# Nanobody swaps against a DUF1573 domain-containing protein from Chryseobacterium

Target, a DUF1573 domain-containing protein from an unclassified Chryseobacterium: MKNLKITALLAVLAFSPFYANVISETPSFAKVIADAIKWNKESIDVGNIPQGKPKLIRFEFTNTTSKPIIIQNVAPSCGCTTADYTKTPIQPGKKGFVEASYNAAATGAFMKTVNVTTSESKTPKTLSFKGVVI

Starting nanobody, numbered sequentially along the chain: QVQLVESGGALVQPGGSLRLSCAASGFTLSSVSNRWYRQAPGKEREWVAGMSGGGGDTSYEDSVKGRFTISRDDARNTVYLQMNSLKPEDTAVYYCNVNLGSEYWGQGTQVTVSS

This is the structural model for those sequences.
């Protein structure tokens, strides 16, 4: 009967569900290989901007890890910059953001940074933006 | 209470123009950042443009830079998205968004770019 044929095919256990399951396990379960988040841009050049008109700069990242990520702190390099960011946990595969508002009070070339601390790293991530106030 | 109402979505031909409006009530738009998002069929909602409160500093997603302009009329408590040189890829439901401790979204307005 069919059941005896299935039993007689146990030599196929070298190709058994255990081994076939191992072989057929896809690397998609390990889609998050790097334990670091992926930023779209880490440095943004805003070009020439007018004096006294604040400039909004947006950075985005994708949570490429297998765990939720929380943005714990966002620290601009100077009082000339304020920041906003995703306040809720960023689930695996989802995006978070950091926005910097630069006041553009001083003329001339500038390069400023924003340090981002997340739940996935003790070392802050440095994002930068630059341009020329005219 | 706090409310965002988008309008101005329409069917337009490629190369056409459209202006979206988002009327806010229950708070002052200029006190917080104002954001436009869009969601195309089968895709995640994506950020399009933002405007900070106060001074009105702006930022745009790369694919819309030079074509879209965010602006705000503080007297009418309304934020706009002027969309020029529209492409089929701009077809989406467009949402406005603010954060007042909690996130608020409008109902969305449909933009369809098709010949």
């Amino acid at each position: 009967m069919k059941n005896l044929k299935i039993t007689a095919l146990l030599a196929v256990l070298a190709f058994s569900p255990f081994y076939a399951n191992v072989i057929s396990e896809t690397p998609s379960f390990a889609k998050v290989i790097a334990d670091a988040i992926k930023w779209n841009k880490e440095s943004i050049d805003v070009g020439n901007i007018p004096q006294g008109k604040p400039k909004l700069i947006r950075f985005e990242f994708t949570n490429t890890t297998s765990k939720p990520i929380i943005i714990q702190n966002v620290a601009p390099s100077c009082g000339c910059t304020t920041a906003d960011y995703t306040k809720t946990p960023i689930q695996p595969g989802k995006k978070g953001f950091v926005e910097a508002s630069y006041n553009a009070a001083a003329t001339g070339a500038f390069m400023k940074t924003v340090n981002v601390t997340t739940s996935e790293s003790k070392t802050p991530k440095t994002l930068s933006f630059k341009g020329v106030v005219i | 209470q706090v409310q965002l109402v988008e309008s101005g979505g329409a069917l337009v031909q490629p190369g056409g123009s459209l202006r979206l409006s988002c009327a806010a009530s229950g708070f002052t738009l200029s006190s917080v950042s104002n954001r436009w998002y869009r969601q195309a069929p089968g895709k995640e909602r994506e950020w399009v443009a933002g405007m900070s409160g106060g001074g009105g500093d702006t930022s745009y997603e790369d694919s819309v830079k030079g074509r879209f302009t965010i602006s705000r009329d503080d007297a009418r408590n309304t934020v706009y998205l002027q969309m020029n040189s529209l492409k089929p890829e701009d077809t989406a439901v467009y949402y406005c968004n603010v954060n007042l401790g909690s996130e608020y979204w409008g109902q969305g307005t449909q933009v369809t770019v098709s010949s």

Every structure here, and every gain, loss or unchanged result, was computed rather than measured.

## Trial 1: Gly50Arg and Ser59Gly

Gly50Arg and Ser59Gly, both in the binder's CDR2, had a negative predicted effect. Neither the starting nanobody nor this variant could be placed reliably on the target, so no contacts could explain the drop. The starting design remained the parent sequence.

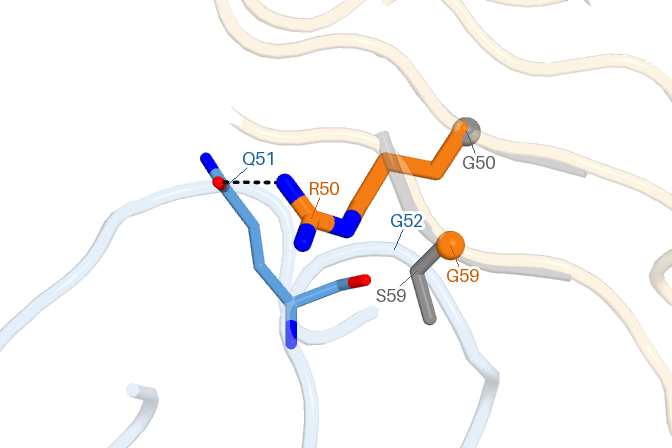
Gly50Arg and Ser59Gly with target Gln51 and Gly52, the old binder laid onto the new pose (old side chains gray, new ones orange, target residues blue). The close-ups each come from a single predicted structure, whose polar contacts are dashed; the text follows the consensus of the predictions, so the two can differ.

## Trial 2: Gly55Ala and Ser59Gly

With Gly55Ala and Ser59Gly in CDR2, the predicted effect was neutral. The new Ala55 grazed target Pro54, and Gly59 brushed target Leu56. Such small residues can bury very little surface, which may be why these touches brought no gain. Neither swap was kept.

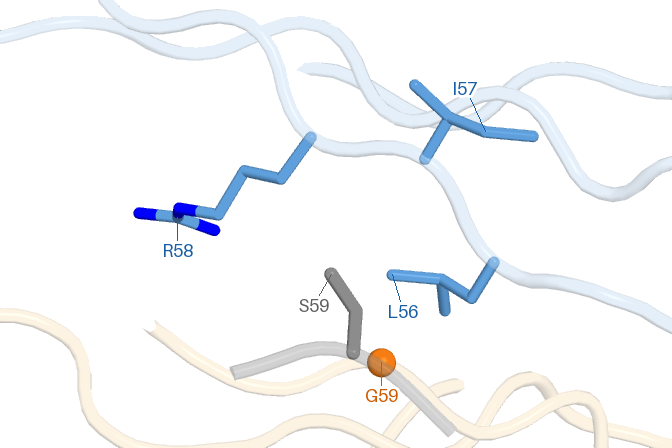
Ser59Gly, shown with target Leu56, Ile57 and Arg58.

## Trial 3: Asp57Tyr and Ser59Met

The predicted effect of Asp57Tyr with Ser59Met was negative. The pair removed a negative charge from CDR2 and added two larger, more hydrophobic side chains, but the binding mode stayed uncertain and the pair was dropped.

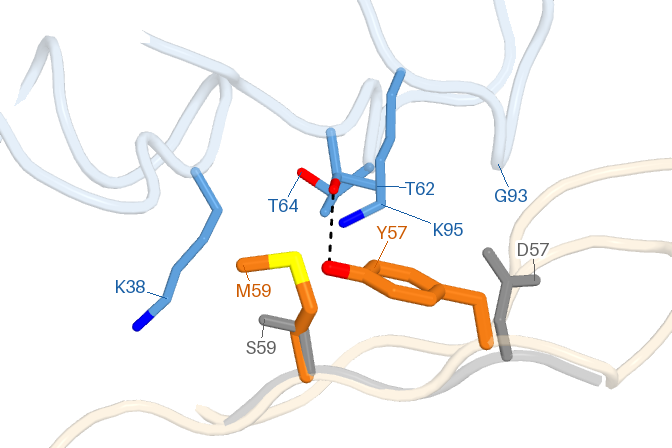
Asp57Tyr and Ser59Met with target Lys38, Thr62, Thr64 and Lys95, the old binder superimposed on the new pose.

## Trial 4: Gly50Leu and Ser52Leu

Two CDR2 leucines, Gly50Leu and Ser52Leu, gave a negative predicted effect. Leucine helps when it has a matching surface to pack against, and no dependable pose showed one here. The parent sequence stayed as it was.

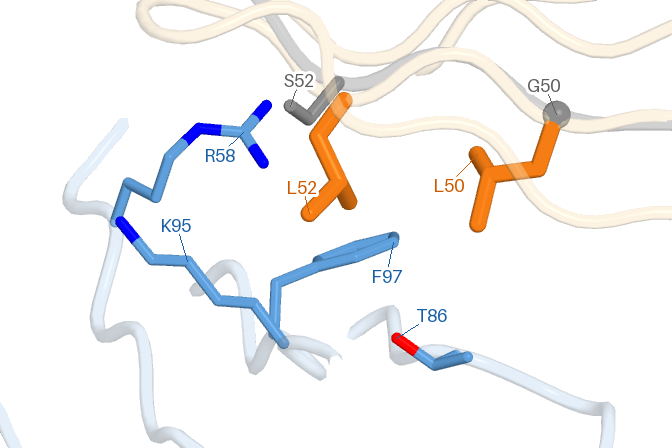
Gly50Leu and Ser52Leu with target Arg58, Thr86, Lys95 and Phe97, the old binder laid onto the new pose.

## Trial 5: Gly50Asn and Gly55Phe

Gly50Asn and Gly55Phe came out negative in the prediction. Replacing two glycines can restrict the shapes available to CDR2, but with no trustworthy placement before or after, that explanation was only a guess. Both were discarded.

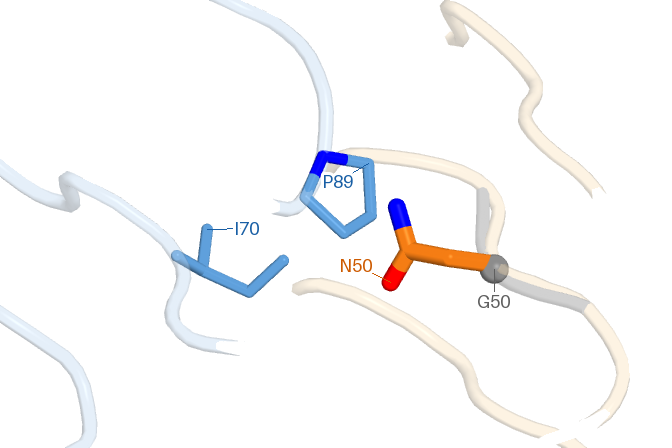
Gly50Asn with target Ile70 and Pro89, the old binder superimposed on the new pose.

## Trial 6: Met51Phe and Asp57Tyr

For Met51Phe with Asp57Tyr, the predicted effect was negative. Two aromatic rings in CDR2 left the docking unresolved, so the loss could not be traced to either, and neither was retained.

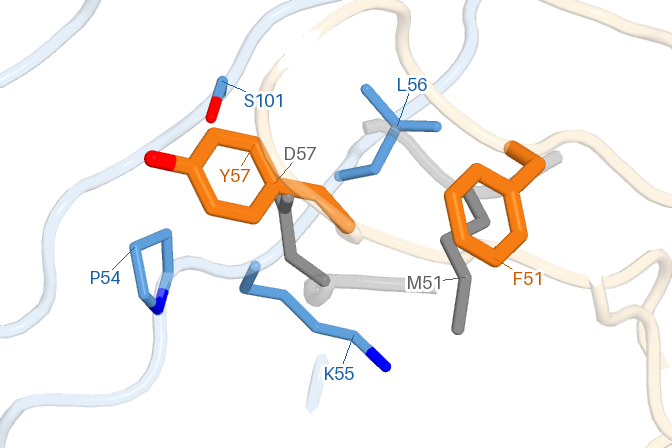
Met51Phe and Asp57Tyr, shown with target Pro54, Lys55, Leu56 and Ser101.

## Trial 7: Ser33Ala and Asp57Lys

Combining Ser33Ala in CDR1 with Asp57Lys in CDR2 had a negative predicted effect. One swap removed a hydroxyl and the other reversed a charge. There was still no reliable interface to interpret, and the pair was set aside.

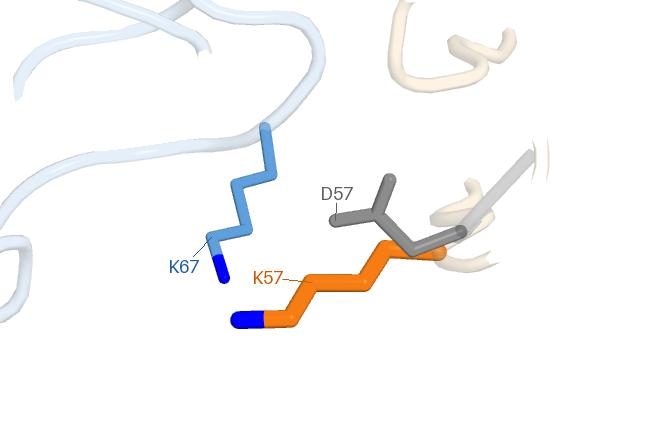
Asp57Lys with target Lys67, the old binder laid onto the new pose.

## Trial 8: Arg35Ser and Asp57Thr

The prediction for Arg35Ser in CDR1 and Asp57Thr in CDR2 was negative. Two charged side chains became small polar ones, unable to form salt bridges, though the uncertain pose could not show whether that mattered. The parent sequence was unchanged.

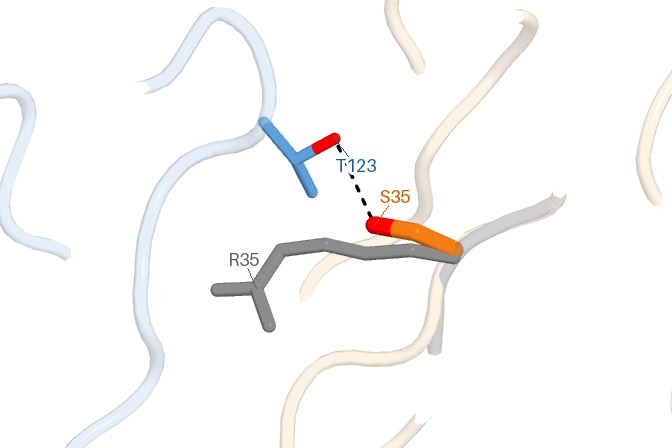
Arg35Ser with target Thr123, the old binder superimposed on the new pose.

## Trial 9: Ser33Tyr and Ser59Ala

Ser33Tyr and Ser59Ala together produced a negative predicted effect. A bulky ring in CDR1 and a lone methyl in CDR2 did not settle the nanobody on any site, leaving the cause unclear. The starting design remained the parent sequence.

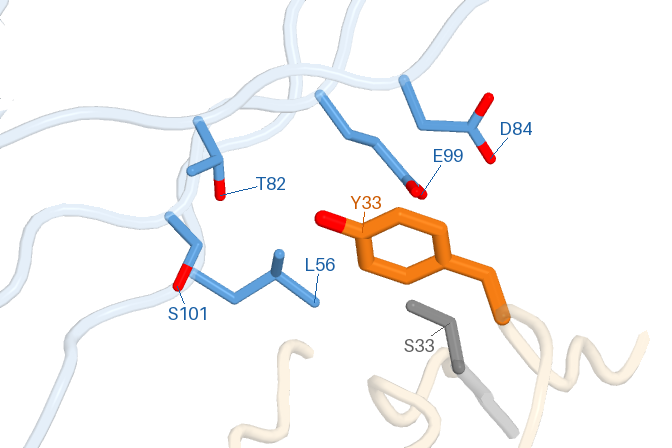
Ser33Tyr, shown with target Leu56, Thr82, Asp84, Glu99 and Ser101.

## Trial 10: Ser33Thr and Ser59Leu

Ser33Thr and Ser59Leu had a large positive predicted effect. Where the serines had no dependable contacts, binder Leu59 now packed against target Leu56, Ile57 and Arg58, and binder Thr33 lightly touched target Leu56 and Glu99.

Those target residues lie in strands. Leucine plausibly suited this surface because it could cover hydrophobic groups, including the carbon stem of an arginine, without burying a charge of its own. Leu59 made the more substantial contacts, but the swaps arrived together and the credit could not be split. Both entered the parent sequence.

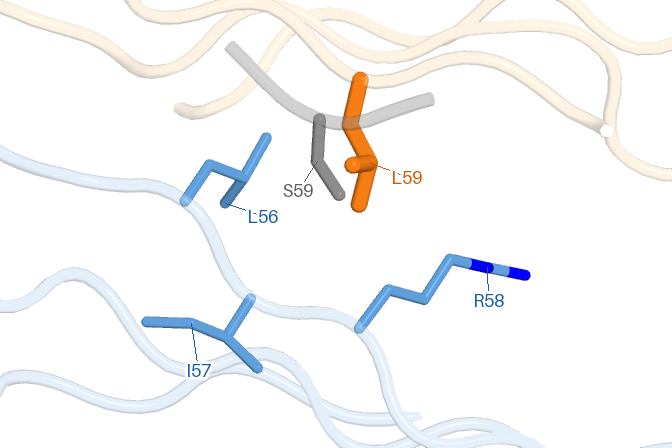
Ser59Leu, shown with target Leu56, Ile57 and Arg58.

## Trial 11: Ser52Asp and Asn99Gly

The predicted effect of Ser52Asp in CDR2 with Asn99Gly in CDR3 was strongly negative. In the parent sequence, Ser52 rested against target Leu56. Binder Asn99 hydrogen bonded to target Asp84 and the backbone of Tyr85, and packed against Asp84 and Lys87.

The variant had no reliable pose. Glycine cannot supply asparagine's side-chain hydrogen bonds, which offered one explanation, but this pair could not separate the two swaps. It was not carried forward.

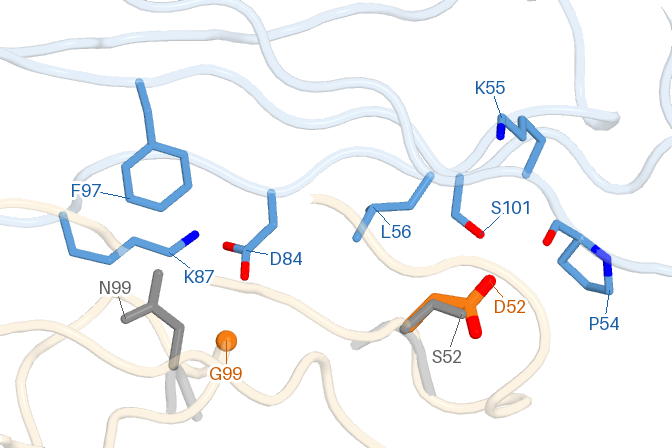
Ser52Asp and Asn99Gly with target Leu56, Asp84, Lys87 and Ser101, the variant laid onto the earlier design's pose.

## Trial 12: Leu59Ser and Asn99Ser

Leu59Ser and Asn99Ser gave a large negative predicted effect. Binder Ser59 still packed on target Leu56 and hydrogen bonded to its backbone, but lost leucine's contacts with Ile57 and Arg58. Binder Ser99 made no lasting contact, perhaps being too short to reach asparagine's partners.

The pose also moved. Binder Asp57 gave up its salt bridge to target Lys55 and its hydrogen bond to the Leu56 backbone, instead packing on Pro54 and hydrogen bonding to Ser101. Binder Glu103 lost a hydrogen bond to the target's Lys87 backbone, while binder Asp62 gained a salt bridge to target Lys41. The new contacts evidently did not compensate, and the parent sequence stood.

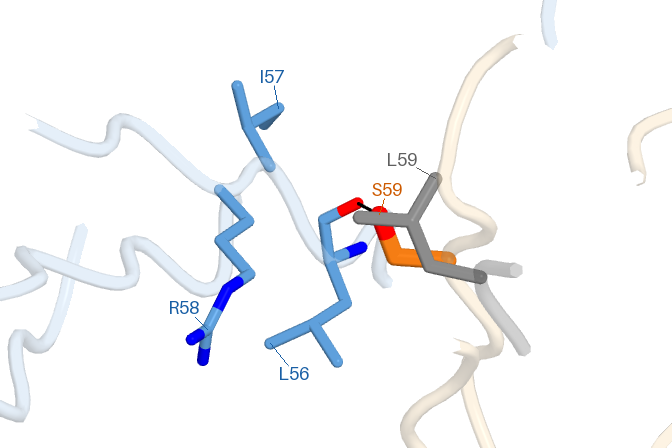
Leu59Ser, shown with target Leu56, Ile57 and Arg58.

## Trial 13: Thr33Ile and Gly54Lys

For Thr33Ile in CDR1 and Gly54Lys in CDR2, the predicted effect was positive. Binder Thr33 had only skimmed target Leu56 and Glu99, whereas Ile33 packed against both. Isoleucine keeps threonine's branched shape but replaces the hydroxyl with an ethyl group, probably filling that space better.

Binder Lys54 just reached target Pro54, where glycine had made no consistent contact. The packing pointed toward Ile33 as the larger contributor, although neither swap was tested alone. Both joined the parent sequence.

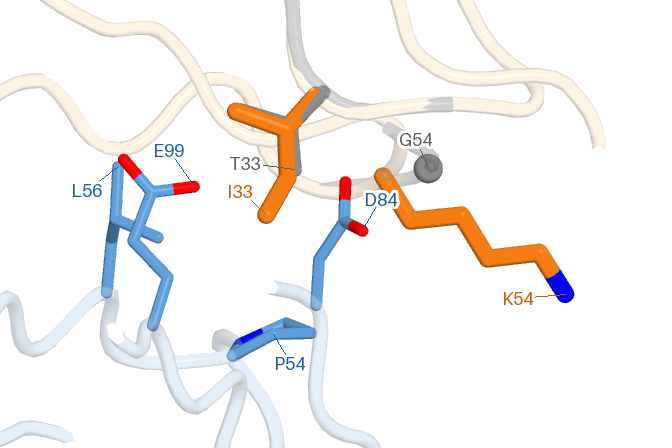
Thr33Ile and Gly54Lys, shown with target Pro54, Leu56, Asp84 and Glu99.

## Trial 14: Gly55Ala and Leu59Lys

Gly55Ala with Leu59Lys was strongly negative in the prediction. Binder Gly55 had grazed target Lys53 and Pro54, and Leu59 had covered target Leu56 through Arg58. After the swaps, the nanobody could no longer be placed with confidence.

Lysine would bring a positive charge to a largely hydrophobic contact beside target Arg58, a likely mismatch. Gly55Ala had been part of a neutral pair in trial 2, but on a different background, so it could not be cleared. Both were dropped.

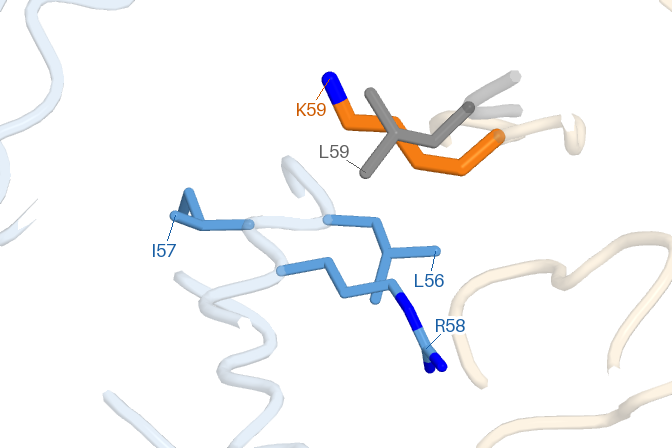
Leu59Lys, shown with target Leu56, Ile57 and Arg58.

## Trial 15: Asn99Gly

On its own, Asn99Gly had a negative predicted effect. The binder's hydrogen bonds from this position to target Asp84 and the Tyr85 backbone disappeared, along with the packing on Lys87. Glycine kept only a faint touch on Asp84.

Elsewhere, binder Glu103 lost its hydrogen bonds to the side chain and backbone of target Thr88, and binder Leu59 came off target Ile57. A new hydrogen bond from binder Tyr37 to target Arg58 did not offset this. The single swap showed that Asn99 mattered in the model, probably by steadying nearby contacts as well as making its own. Asparagine stayed.

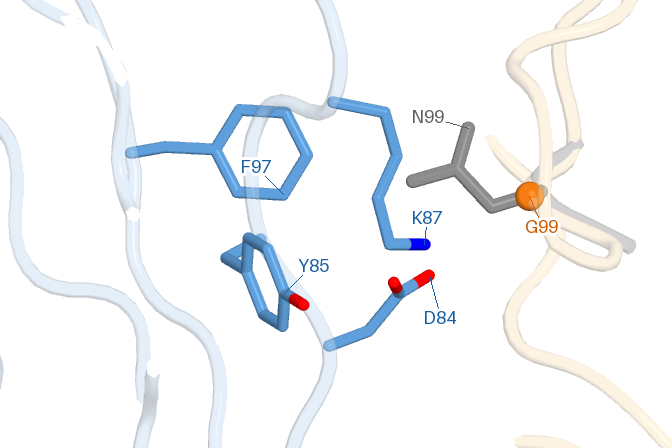
Asn99Gly, shown with target Asp84, Tyr85, Lys87 and Phe97.

## Trial 16: Ser52Gly and Leu59Phe

A large negative predicted effect followed Ser52Gly and Leu59Phe. Binder Ser52 had lightly touched target Leu56, and Leu59 had packed along target Leu56, Ile57 and Arg58, but the variant had no dependable binding mode.

Phenylalanine's rigid ring may have fitted poorly where branched leucine sat, or glycine may have loosened CDR2. The parent sequence kept both original residues.

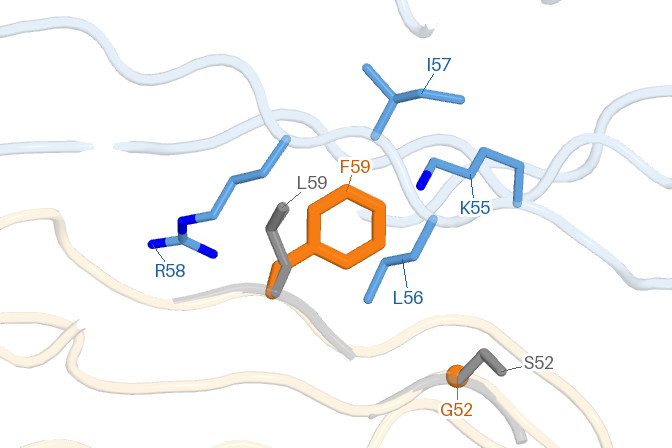
Ser52Gly and Leu59Phe with target Lys55, Leu56, Ile57 and Arg58, the variant laid onto the earlier design's pose.

## Trial 17: Ser52Asp

Ser52Asp alone had a positive predicted effect. Serine had made only glancing contact with target Leu56, while aspartate packed against it and hydrogen bonded to target Ser101. The slightly longer side chain apparently put an acceptor within reach of that hydroxyl.

The same swap had been in the unfavorable pair of trial 11. Together with trial 15, this suggested that Asn99Gly drove that loss, although the backgrounds differed. Asp52 was kept.

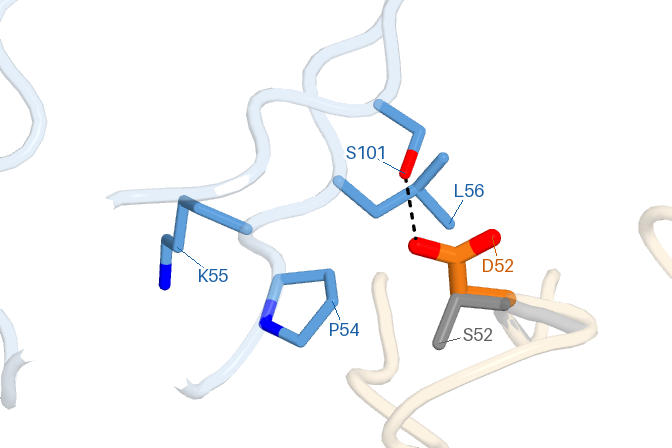
Ser52Asp, shown with target Pro54, Lys55, Leu56 and Ser101.

## The best design and what the predictions favor

The best design carried Ser33Ile, Ser52Asp, Gly54Lys and Ser59Leu. It had a confidently modelled interface and a large positive predicted effect relative to the start.

Final sequence: QVQLVESGGALVQPGGSLRLSCAASGFTLSSVINRWYRQAPGKEREWVAGMDGKGGDTLYEDSVKGRFTISRDDARNTVYLQMNSLKPEDTAVYYCNVNLGSEYWGQGTQVTVSS

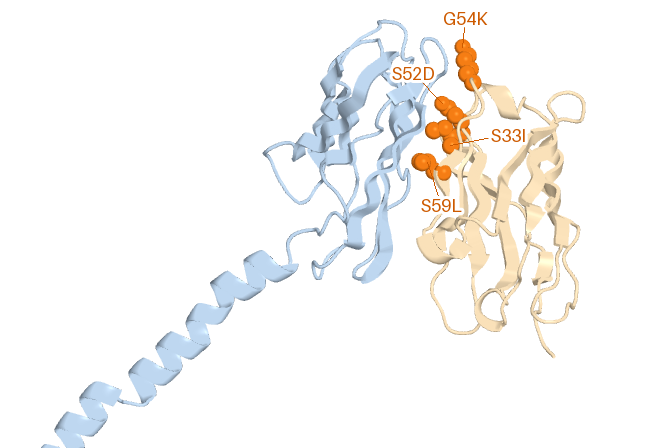
The whole final complex, with the target pale blue, the binder pale orange and side chains that differ from the start as orange spheres.

The predictions favored medium-sized, branched hydrophobic side chains around target Leu56: isoleucine at binder position 33, also reaching target Glu99, and leucine at 59, extending along target Ile57 and Arg58. They also favored polar groups with enough reach, namely binder Asp52 for target Ser101 and binder Asn99 for target Asp84 and the Tyr85 backbone. These last two had the cleanest support, since each was tested by a single swap.

Unchanged residues completed the modelled interface, though none was tested alone. Binder Arg35 formed salt bridges with target Asp84 and Glu99 and packed on Phe97, despite lying near the like-charged Arg58. Binder Asp57 paired with target Lys55 and hydrogen bonded to the Leu56 backbone, and binder Glu103 hydrogen bonded to the loop at target Lys87 and Thr88. From the framework, Trp47 packed on target Arg58 and Glu44 formed a salt bridge with target Lys94.

The predictions argued most directly against shortening binder Asn99. With less certainty, because the swaps came in pairs, they disfavored replacing binder Leu59 with a small, positively charged or aromatic residue, and replacing binder Gly50 or Asp57. Overall, they favored compact aliphatic packing on the target's Leu56 strand, surrounded by matched charges and hydrogen bonds.